# Antibody Fv variants against a PadR-like transcriptional regulator

The target is a PadR-like family transcriptional regulator from Eubacteriales.

Target sequence: MPSDNSLYSGDMTMLILKLLENKDMYGYEMIETLQINSNNMFQFKAGTLYPLLHTLVNQNYLNCCEKEANGKIRKYYSLTSQGKKLLQDKTSIWKKYVKTMASVLEVEVY

Starting Fv, with heavy (HC) and light (LC) chains each numbered sequentially: VH: QVQLVQSGAEVKKPGSSVKVSCKASGGTGTEILTHWVRQAPGQGLEWIGRIDLDDGDTNYNQKFKGRATITADKSTSTAYMELSSLRSEDTAVYYCARQEFEDDDDEIYWGQGTLVTVSS VL: QIQLTQSPSSLSASVGDRVTITCSASSSVNLIYWYQQKPGKAPKAWIYYNSRLYSGVPSRFSGSGSGTDYTLTISSLQPEDFATYYCQQLTYDSSTFGGGTKVEIK

Predicted structure:
Amino acid sequence: MPSDNSLYSGDMTMLILKLLENKDMYGYEMIETLQINSNNMFQFKAGTLYPLLHTLVNQNYLNCCEKEANGKIRKYYSLTSQGKKLLQDKTSIWKKYVKTMASVLEVEVY
Amino acid sequence: QVQLVQSGAEVKKPGSSVKVSCKASGGTGTEILTHWVRQAPGQGLEWIGRIDLDDGDTNYNQKFKGRATITADKSTSTAYMELSSLRSEDTAVYYCARQEFEDDDDEIYWGQGTLVTVSS
Amino acid sequence: QIQLTQSPSSLSASVGDRVTITCSASSSVNLIYWYQQKPGKAPKAWIYYNSRLYSGVPSRFSGSGSGTDYTLTISSLQPEDFATYYCQQLTYDSSTFGGGTKVEIK
């Protein structure tokens, strides 16, 4: 049984994009927010998250800028228009997957 | 500033084992990986494996699976690499490299290296 | 396992020359690290995430590339740049180094 604290690369991308949908965040903030939003079901490892954030900036799904917060300079991330589109596409595929699985398993997802 | 100090040079006979230590001072990263890398005389760098100091997770280059064991002691900030069933081709300088993550960046610090000589 | 092939294996150039070192991966990689190593010394972290310079690395160094092909460029070679340069693919679960490129200064 895979660990509930493990995330696959594809799952991480969709979660990152979703976290940034309504708020720019820095890396540690994303780690804390996902942990809270998932009731501790999911945790990003920094060793996976930070390289992936850089990859997503290089692929033009995210922007990165430095902002001062609480006396510190931090790297904040935001969605590009391409990132928003990618989130929509991944969400659509996920919804279809969940609906299909629920149908096969004869369960309702509330 | 992070500093890494490795244990001293060793001379070993074929068939024996060696355990190299790497003690860190300083460092404030949120997640820390300690890598082990070796370099035979006149040759390039070869990754052996790493340990995640947060949870002890390890991963190894397949070439060394079954012979290399990487461990750590969080209380002393020290990582170890043990290589068993030594052969002459294991003669190399063994490096630890500490990777510390902070806000989508990482820093990599190298130890000074430990020469391990395997000879009859 | 991903193989990294560096080219050339060695080169000799004059002070002021533009030098380009290549690192080719056997399959697509997202991120490449670069290291500088001088004889008798431990490697030094030089470039990370393809193009970001570590602190203290001179601005004449740059990194670029994507997919399978990556480069390190020195815009104007200096005497202190004599060293061997290694590329590395590094993830949480695996790592491979290139064979190195030795840069000699005339």

All structures and binding effects here are model predictions, so experiments might show something different.

1. As far as predicted binding goes, HC T30I is highly beneficial. The threonine in CDR-H1 has no lasting contact with the target, whereas isoleucine rests against target Y28. HC D103 also gains a main-chain hydrogen bond with Y28 and contact with target Y26, and the HC E102 backbone bonds to target Y50. LC Y49 loses contact with target P51, and LC R52 its hydrogen bond to target H54. A nonpolar side chain probably suits the Y28 ring and helps seat CDR-H3. This variant becomes the running best.

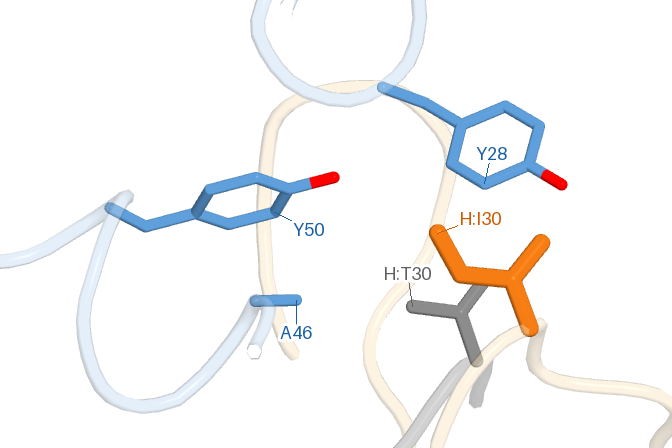
HC T30I with target Y28, A46 and Y50, showing the old side chain in gray, the new one in orange and target residues in blue. Each close-up shows one of several predicted models, with close polar atoms joined by dashes; the discussion ignores those that don't recur across predictions.

2. According to the prediction, HC D104Y makes the binder worse at holding the target. The CDR-H3 aspartate lies against target R74 and K75 and hydrogen-bonds to the K75 backbone. Tyrosine keeps both neighbours but bonds to the backbone of target I73 instead. A short, acidic side chain seems a better match for this basic strand, and D104 stays.

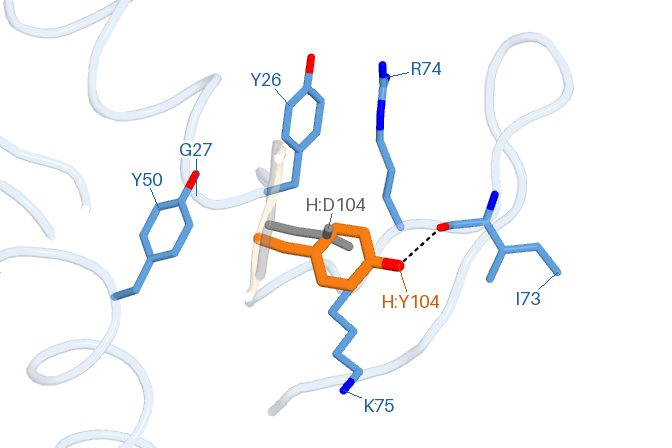
HC D104Y with target Y26, G27, Y50, I73, R74 and K75.

3. Swapped into the running best, HC E31T severely impairs predicted binding. The CDR-H1 glutamate touches target K45 and A46 and hydrogen-bonds to the backbone of target A46 and G47, at the start of a helix. With threonine, the model cannot place the binder reliably. The shorter, branched side chain may be unable to reach that backbone, and the mutation is dropped.

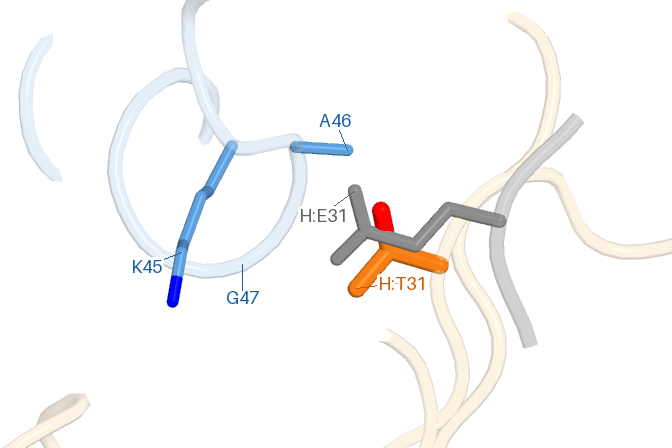
HC E31T with target K45, A46 and G47.

4. In the HC E31Q variant, the modelled interaction is about as strong as before. Glutamine keeps the contact with target K45 and the hydrogen bonds to the target backbone at A46 and G47. Packing against A46 passes to HC I30, while LC Y92 loses contact with G47. Reach and hydrogen bonding appear to matter more here than charge. The running best keeps E31.

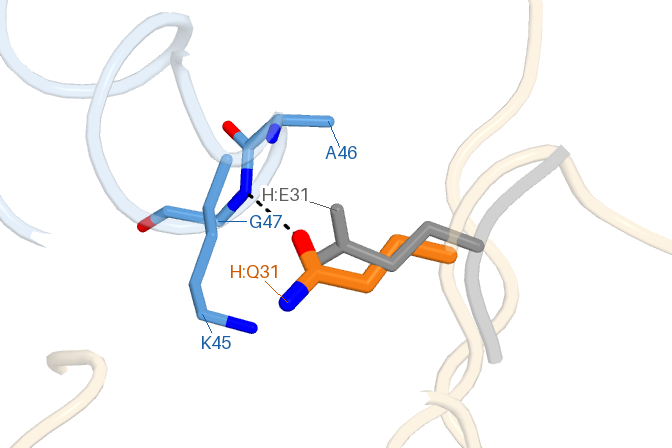
HC E31Q with target K45, A46 and G47.

5. For predicted binding, HC F101W is detrimental. Either ring at this CDR-H3 position covers target A46, G47 and Y50. With tryptophan, HC E102 gains a salt bridge to target K72, and HC D104 pairs with target K75 and touches Y50. However, the hydrogen bonds from HC E31 to G47 and from HC E102 to Y50 disappear, as does the contact between HC D103 and target Y26. The larger ring may displace its neighbours, and F101 stays.

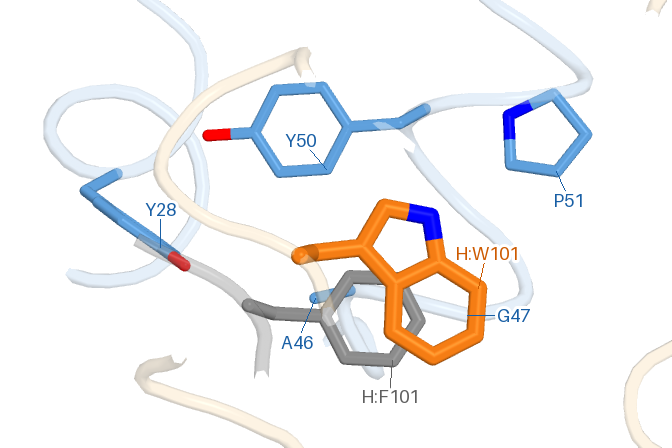
HC F101W with target Y28, A46, G47, Y50 and P51.

6. The prediction is that HC D106E makes the binder better at holding the target. Neither residue at this CDR-H3 position makes a persistent target contact. Elsewhere, LC Y49 regains target P51, and LC R52 replaces LC N50 as a hydrogen-bond partner of target H54. The benefit may be indirect, through the seating of the light chain, though the contacts do not show how it arises. This variant becomes the running best.

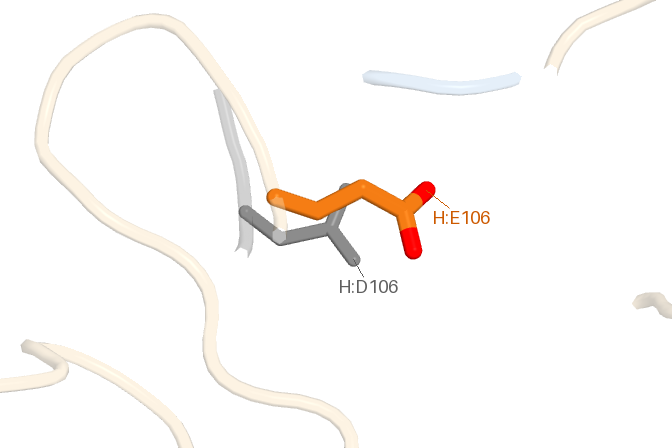
HC D106E, with no target residue close enough to be drawn.

7. Introduced into the running best, HC E31W + LC L31R greatly impairs computed binding. Beforehand, HC E31 bonds to the backbone of target A46 and G47, and LC L31 in CDR-L1 sits against target P51 and H54. The variant yields no dependable bound structure. Tryptophan cannot accept hydrogen bonds as glutamate does, and arginine puts charge where a nonpolar residue was, so either or both could be responsible. Neither is kept.

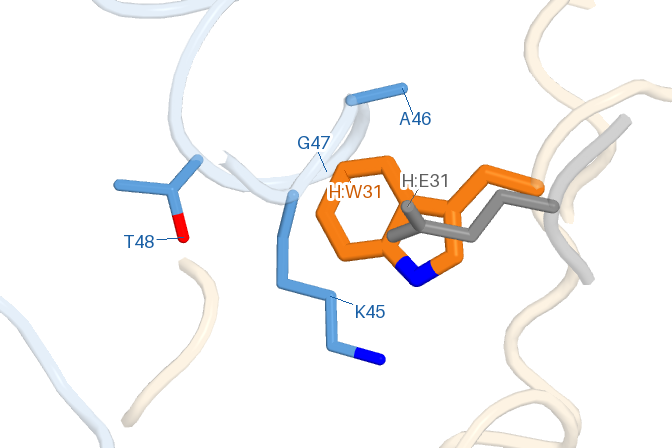
HC E31W, with the variant laid onto the earlier design's pose, beside target K45, A46, G47 and T48.

8. In the HC D105R variant, the predicted interaction is much weaker. The CDR-H3 aspartate lies alongside target K75 and forms a salt bridge with it. With arginine, the binder's position on the target is uncertain. Reversing the charge probably turns attraction into repulsion near target K72, R74 and K75. D105 stays.

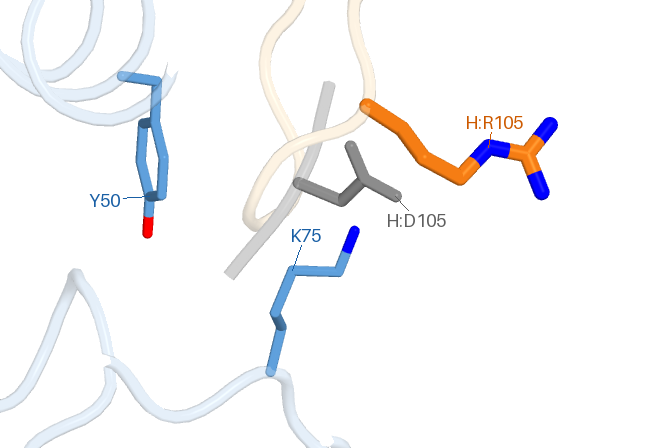
HC D105R with target Y50 and K75.

9. As far as modelled binding goes, HC E31Q + HC D52E is roughly neutral. Glutamine again bonds to the backbone of target A46 and G47, and the longer acid in CDR-H2 retains the salt bridge to target K45. HC I30 takes over the packing against A46, and LC L31 loses contact with target H54. Both mutations preserve the polar interactions, which may explain the tolerance. Neither is carried forward.

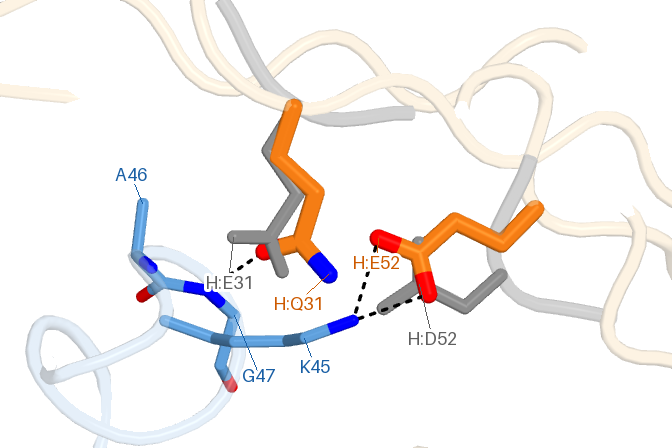
HC E31Q + HC D52E with target K45, A46 and G47.

10. According to the prediction, LC Y49F leaves the binder worse at holding the target. The CDR-L2 tyrosine meets target P51 and H54, with a hydrogen bond from its backbone to H54. Phenylalanine keeps all of this and also touches target Y50. The contacts therefore do not explain the cost of removing the hydroxyl. LC Y49 stays.

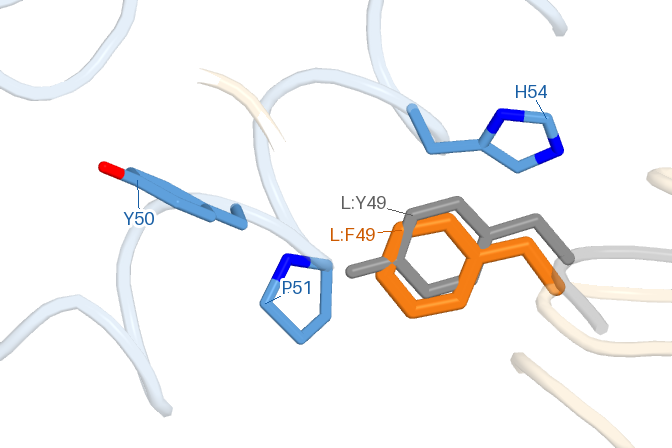
LC Y49F with target Y50, P51 and H54.

11. Swapped into the running best, HC D104L sharply reduces expected binding. Leucine still lies against target R74 and K75, but its side chain cannot make aspartate's hydrogen bond to the K75 backbone. Neighbouring HC D103 also loses contact with target Y26 and its backbone hydrogen bonds to target Y28 and Y50. This suggests that HC D104 helps hold this stretch of the loop in place. The mutation is dropped.

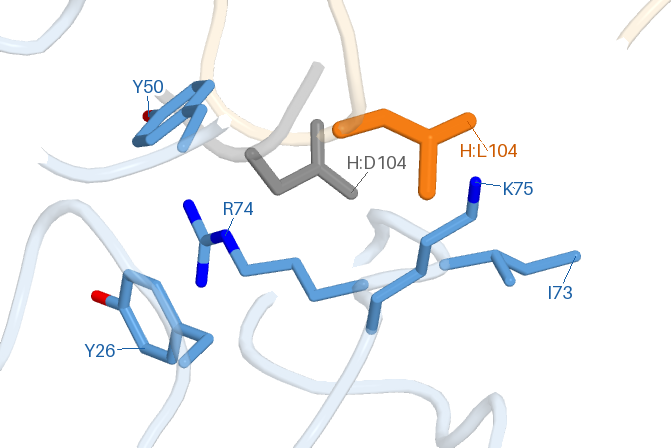
HC D104L with target Y26, Y50, I73, R74 and K75.

12. In the HC D52S + HC D104F variant, the computed interaction is greatly weakened. The model gives no trustworthy arrangement from which to read new contacts. Serine lacks the charge for the salt bridge to target K45, and the phenylalanine ring cannot replace the hydrogen bond to the target K75 backbone. Their separate shares of the loss are unknown, and both aspartates stay.

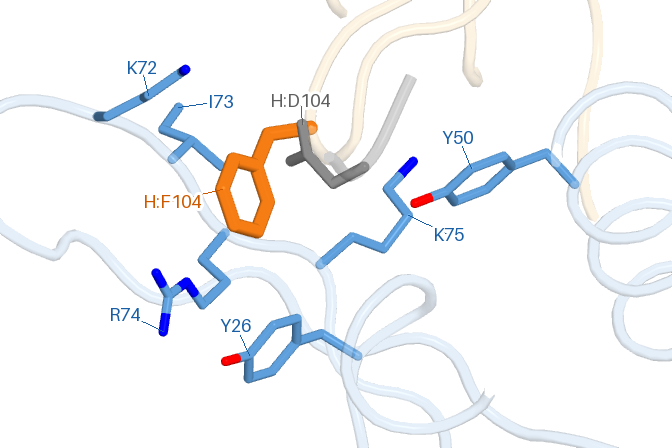
HC D104F with target Y26, Y50, K72, I73, R74 and K75.

13. In terms of predicted binding, HC D57W is about neutral. The CDR-H2 aspartate has no consistent target contact in the running best, while tryptophan reaches target M1 and P2. Meanwhile, LC L31 loses target H54 and LC Y92 loses target K45. These changes may cancel, or contact with a probably mobile chain end may be worth little. The mutation is not kept.

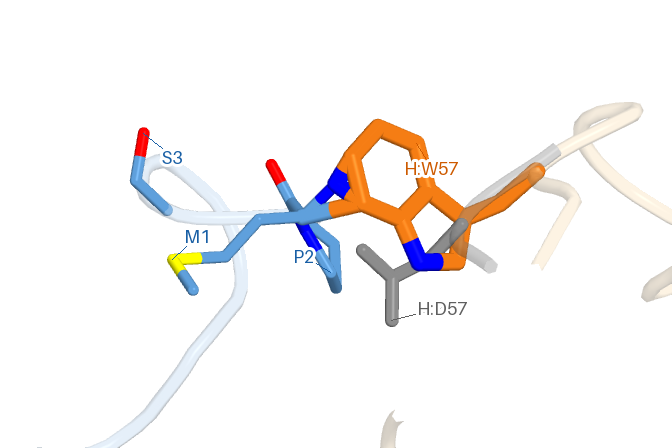
HC D57W with target M1, P2 and S3.

14. The model predicts that HC Q99R + HC E102T makes the binder better at holding the target. In CDR-H3, Q99 has no stable target contact, and arginine only grazes target P51. Threonine at 102 keeps the hydrogen bond to target Y50, which uses the binder's backbone and so needs no particular side chain. These contacts do not account for the gain, and neither mutation is tested alone. The pair joins the running best.

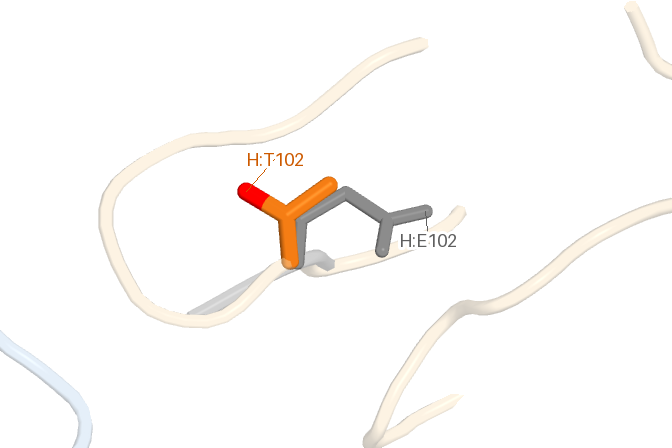
HC E102T, with no target residue near enough to be drawn.

15. Placed in the running best, HC D104H strongly impairs modelled binding. Aspartate touches target R74 and bonds to the backbone of target K75. Histidine spreads across target Y26, R74 and K75 and bonds through its own backbone to target Y50, but the K75 hydrogen bond is gone. As with tyrosine and leucine, packing apparently cannot make up for the small acid and its bond. D104 stays.

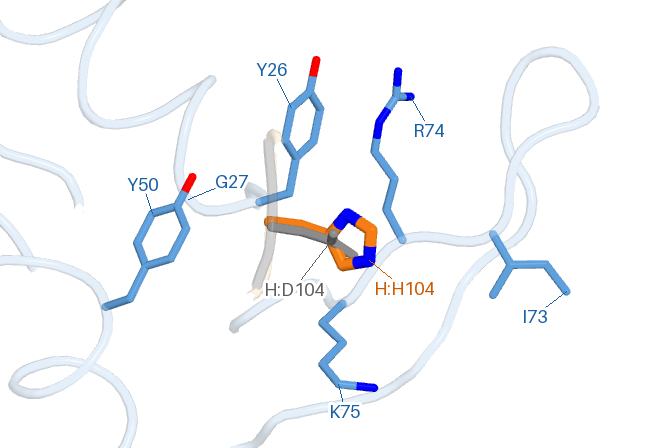
HC D104H with target Y26, G27, Y50, I73, R74 and K75.

16. In the LC L31Y variant, the predicted interaction is weakened. Leucine and tyrosine both rest on target P51. With tyrosine, however, adjacent LC N30 loses target T55, while LC Y49 picks up target Y50. The bulkier ring may shift CDR-L1 against the target helix. The running best keeps leucine.

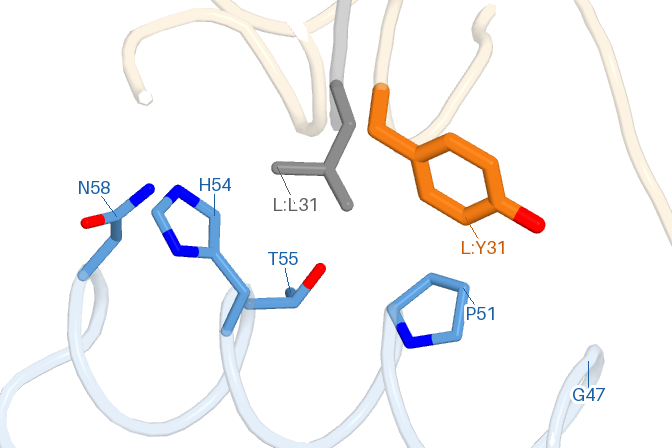
LC L31Y with target G47, P51, H54, T55 and N58.

17. As far as computed binding goes, HC D55E is detrimental. Both acids at this CDR-H2 position form a salt bridge with target K45, and the only contact lost is between LC Y92 and target G47. The extra methylene may worsen the fit around the lysine, though the contacts offer little evidence. D55 stays.

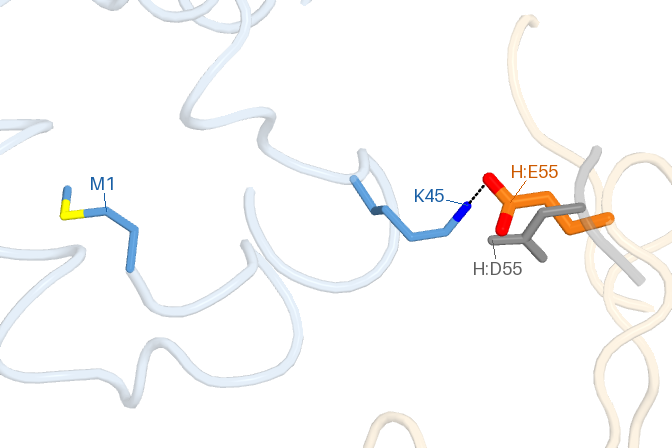
HC D55E with target M1 and K45.

18. According to the prediction, HC I30V + LC R52Y leaves the binder about as good at holding the target. Valine retains isoleucine's contact with target Y28. In CDR-L2, tyrosine hydrogen-bonds to target H54 and touches H54 and target K75, as arginine does, without placing a positive charge beside the lysine. LC Y48 also gains a hydrogen bond to K75. The mutations could each be neutral or could offset one another, and neither is kept.

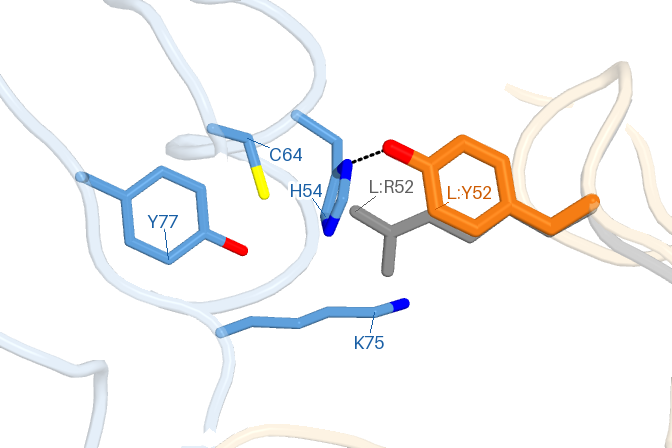
LC R52Y with target H54, C64, K75 and Y77.

The best design overall is variant 14, which carries HC T30I + HC Q99R + HC E102T + HC D106E and an unchanged light chain. It is predicted to bind far better than the start, and its interface is modelled with confidence.

Final Fv: VH: QVQLVQSGAEVKKPGSSVKVSCKASGGTGIEILTHWVRQAPGQGLEWIGRIDLDDGDTNYNQKFKGRATITADKSTSTAYMELSSLRSEDTAVYYCARREFTDDDEEIYWGQGTLVTVSS VL: QIQLTQSPSSLSASVGDRVTITCSASSSVNLIYWYQQKPGKAPKAWIYYNSRLYSGVPSRFSGSGSGTDYTLTISSLQPEDFATYYCQQLTYDSSTFGGGTKVEIK

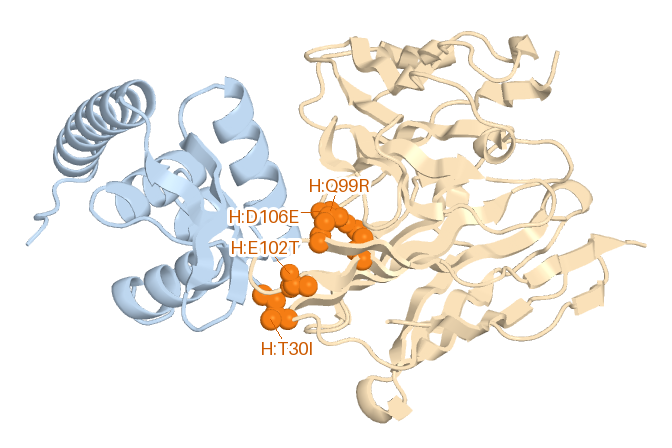
The whole final complex, with the target in pale blue, the binder in pale orange and the side chains that differ from the start as orange spheres.

The predictions favor a binder that meets this target's basic residues with acids. HC D52, D54 and D55 surround target K45, while HC D103 pairs with target K72 and R74, and HC D105 with target K75. HC 104 favors aspartate, bonded to the K75 backbone, over every replacement tried. HC 31 needs a side chain that can hydrogen-bond to the target backbone at A46 and G47, and glutamate and glutamine both serve.

The predictions also favor moderately sized packing residues: isoleucine, or perhaps valine, at HC 30 against target Y28; phenylalanine at HC 101 over target A46, G47 and Y50; leucine at LC 31 on target P51; and tyrosine at LC 49 against target P51 and H54. HC E106 and the HC R99 + T102 pair improve predicted binding with little direct side-chain contact.

The changes to avoid are a positive charge at HC 105, aromatic or nonpolar residues at HC 104, threonine at HC 31, and added bulk at HC 101 or LC 31. Even HC D55E and LC Y49F, conservative mutations that keep their own contacts, reduce predicted binding.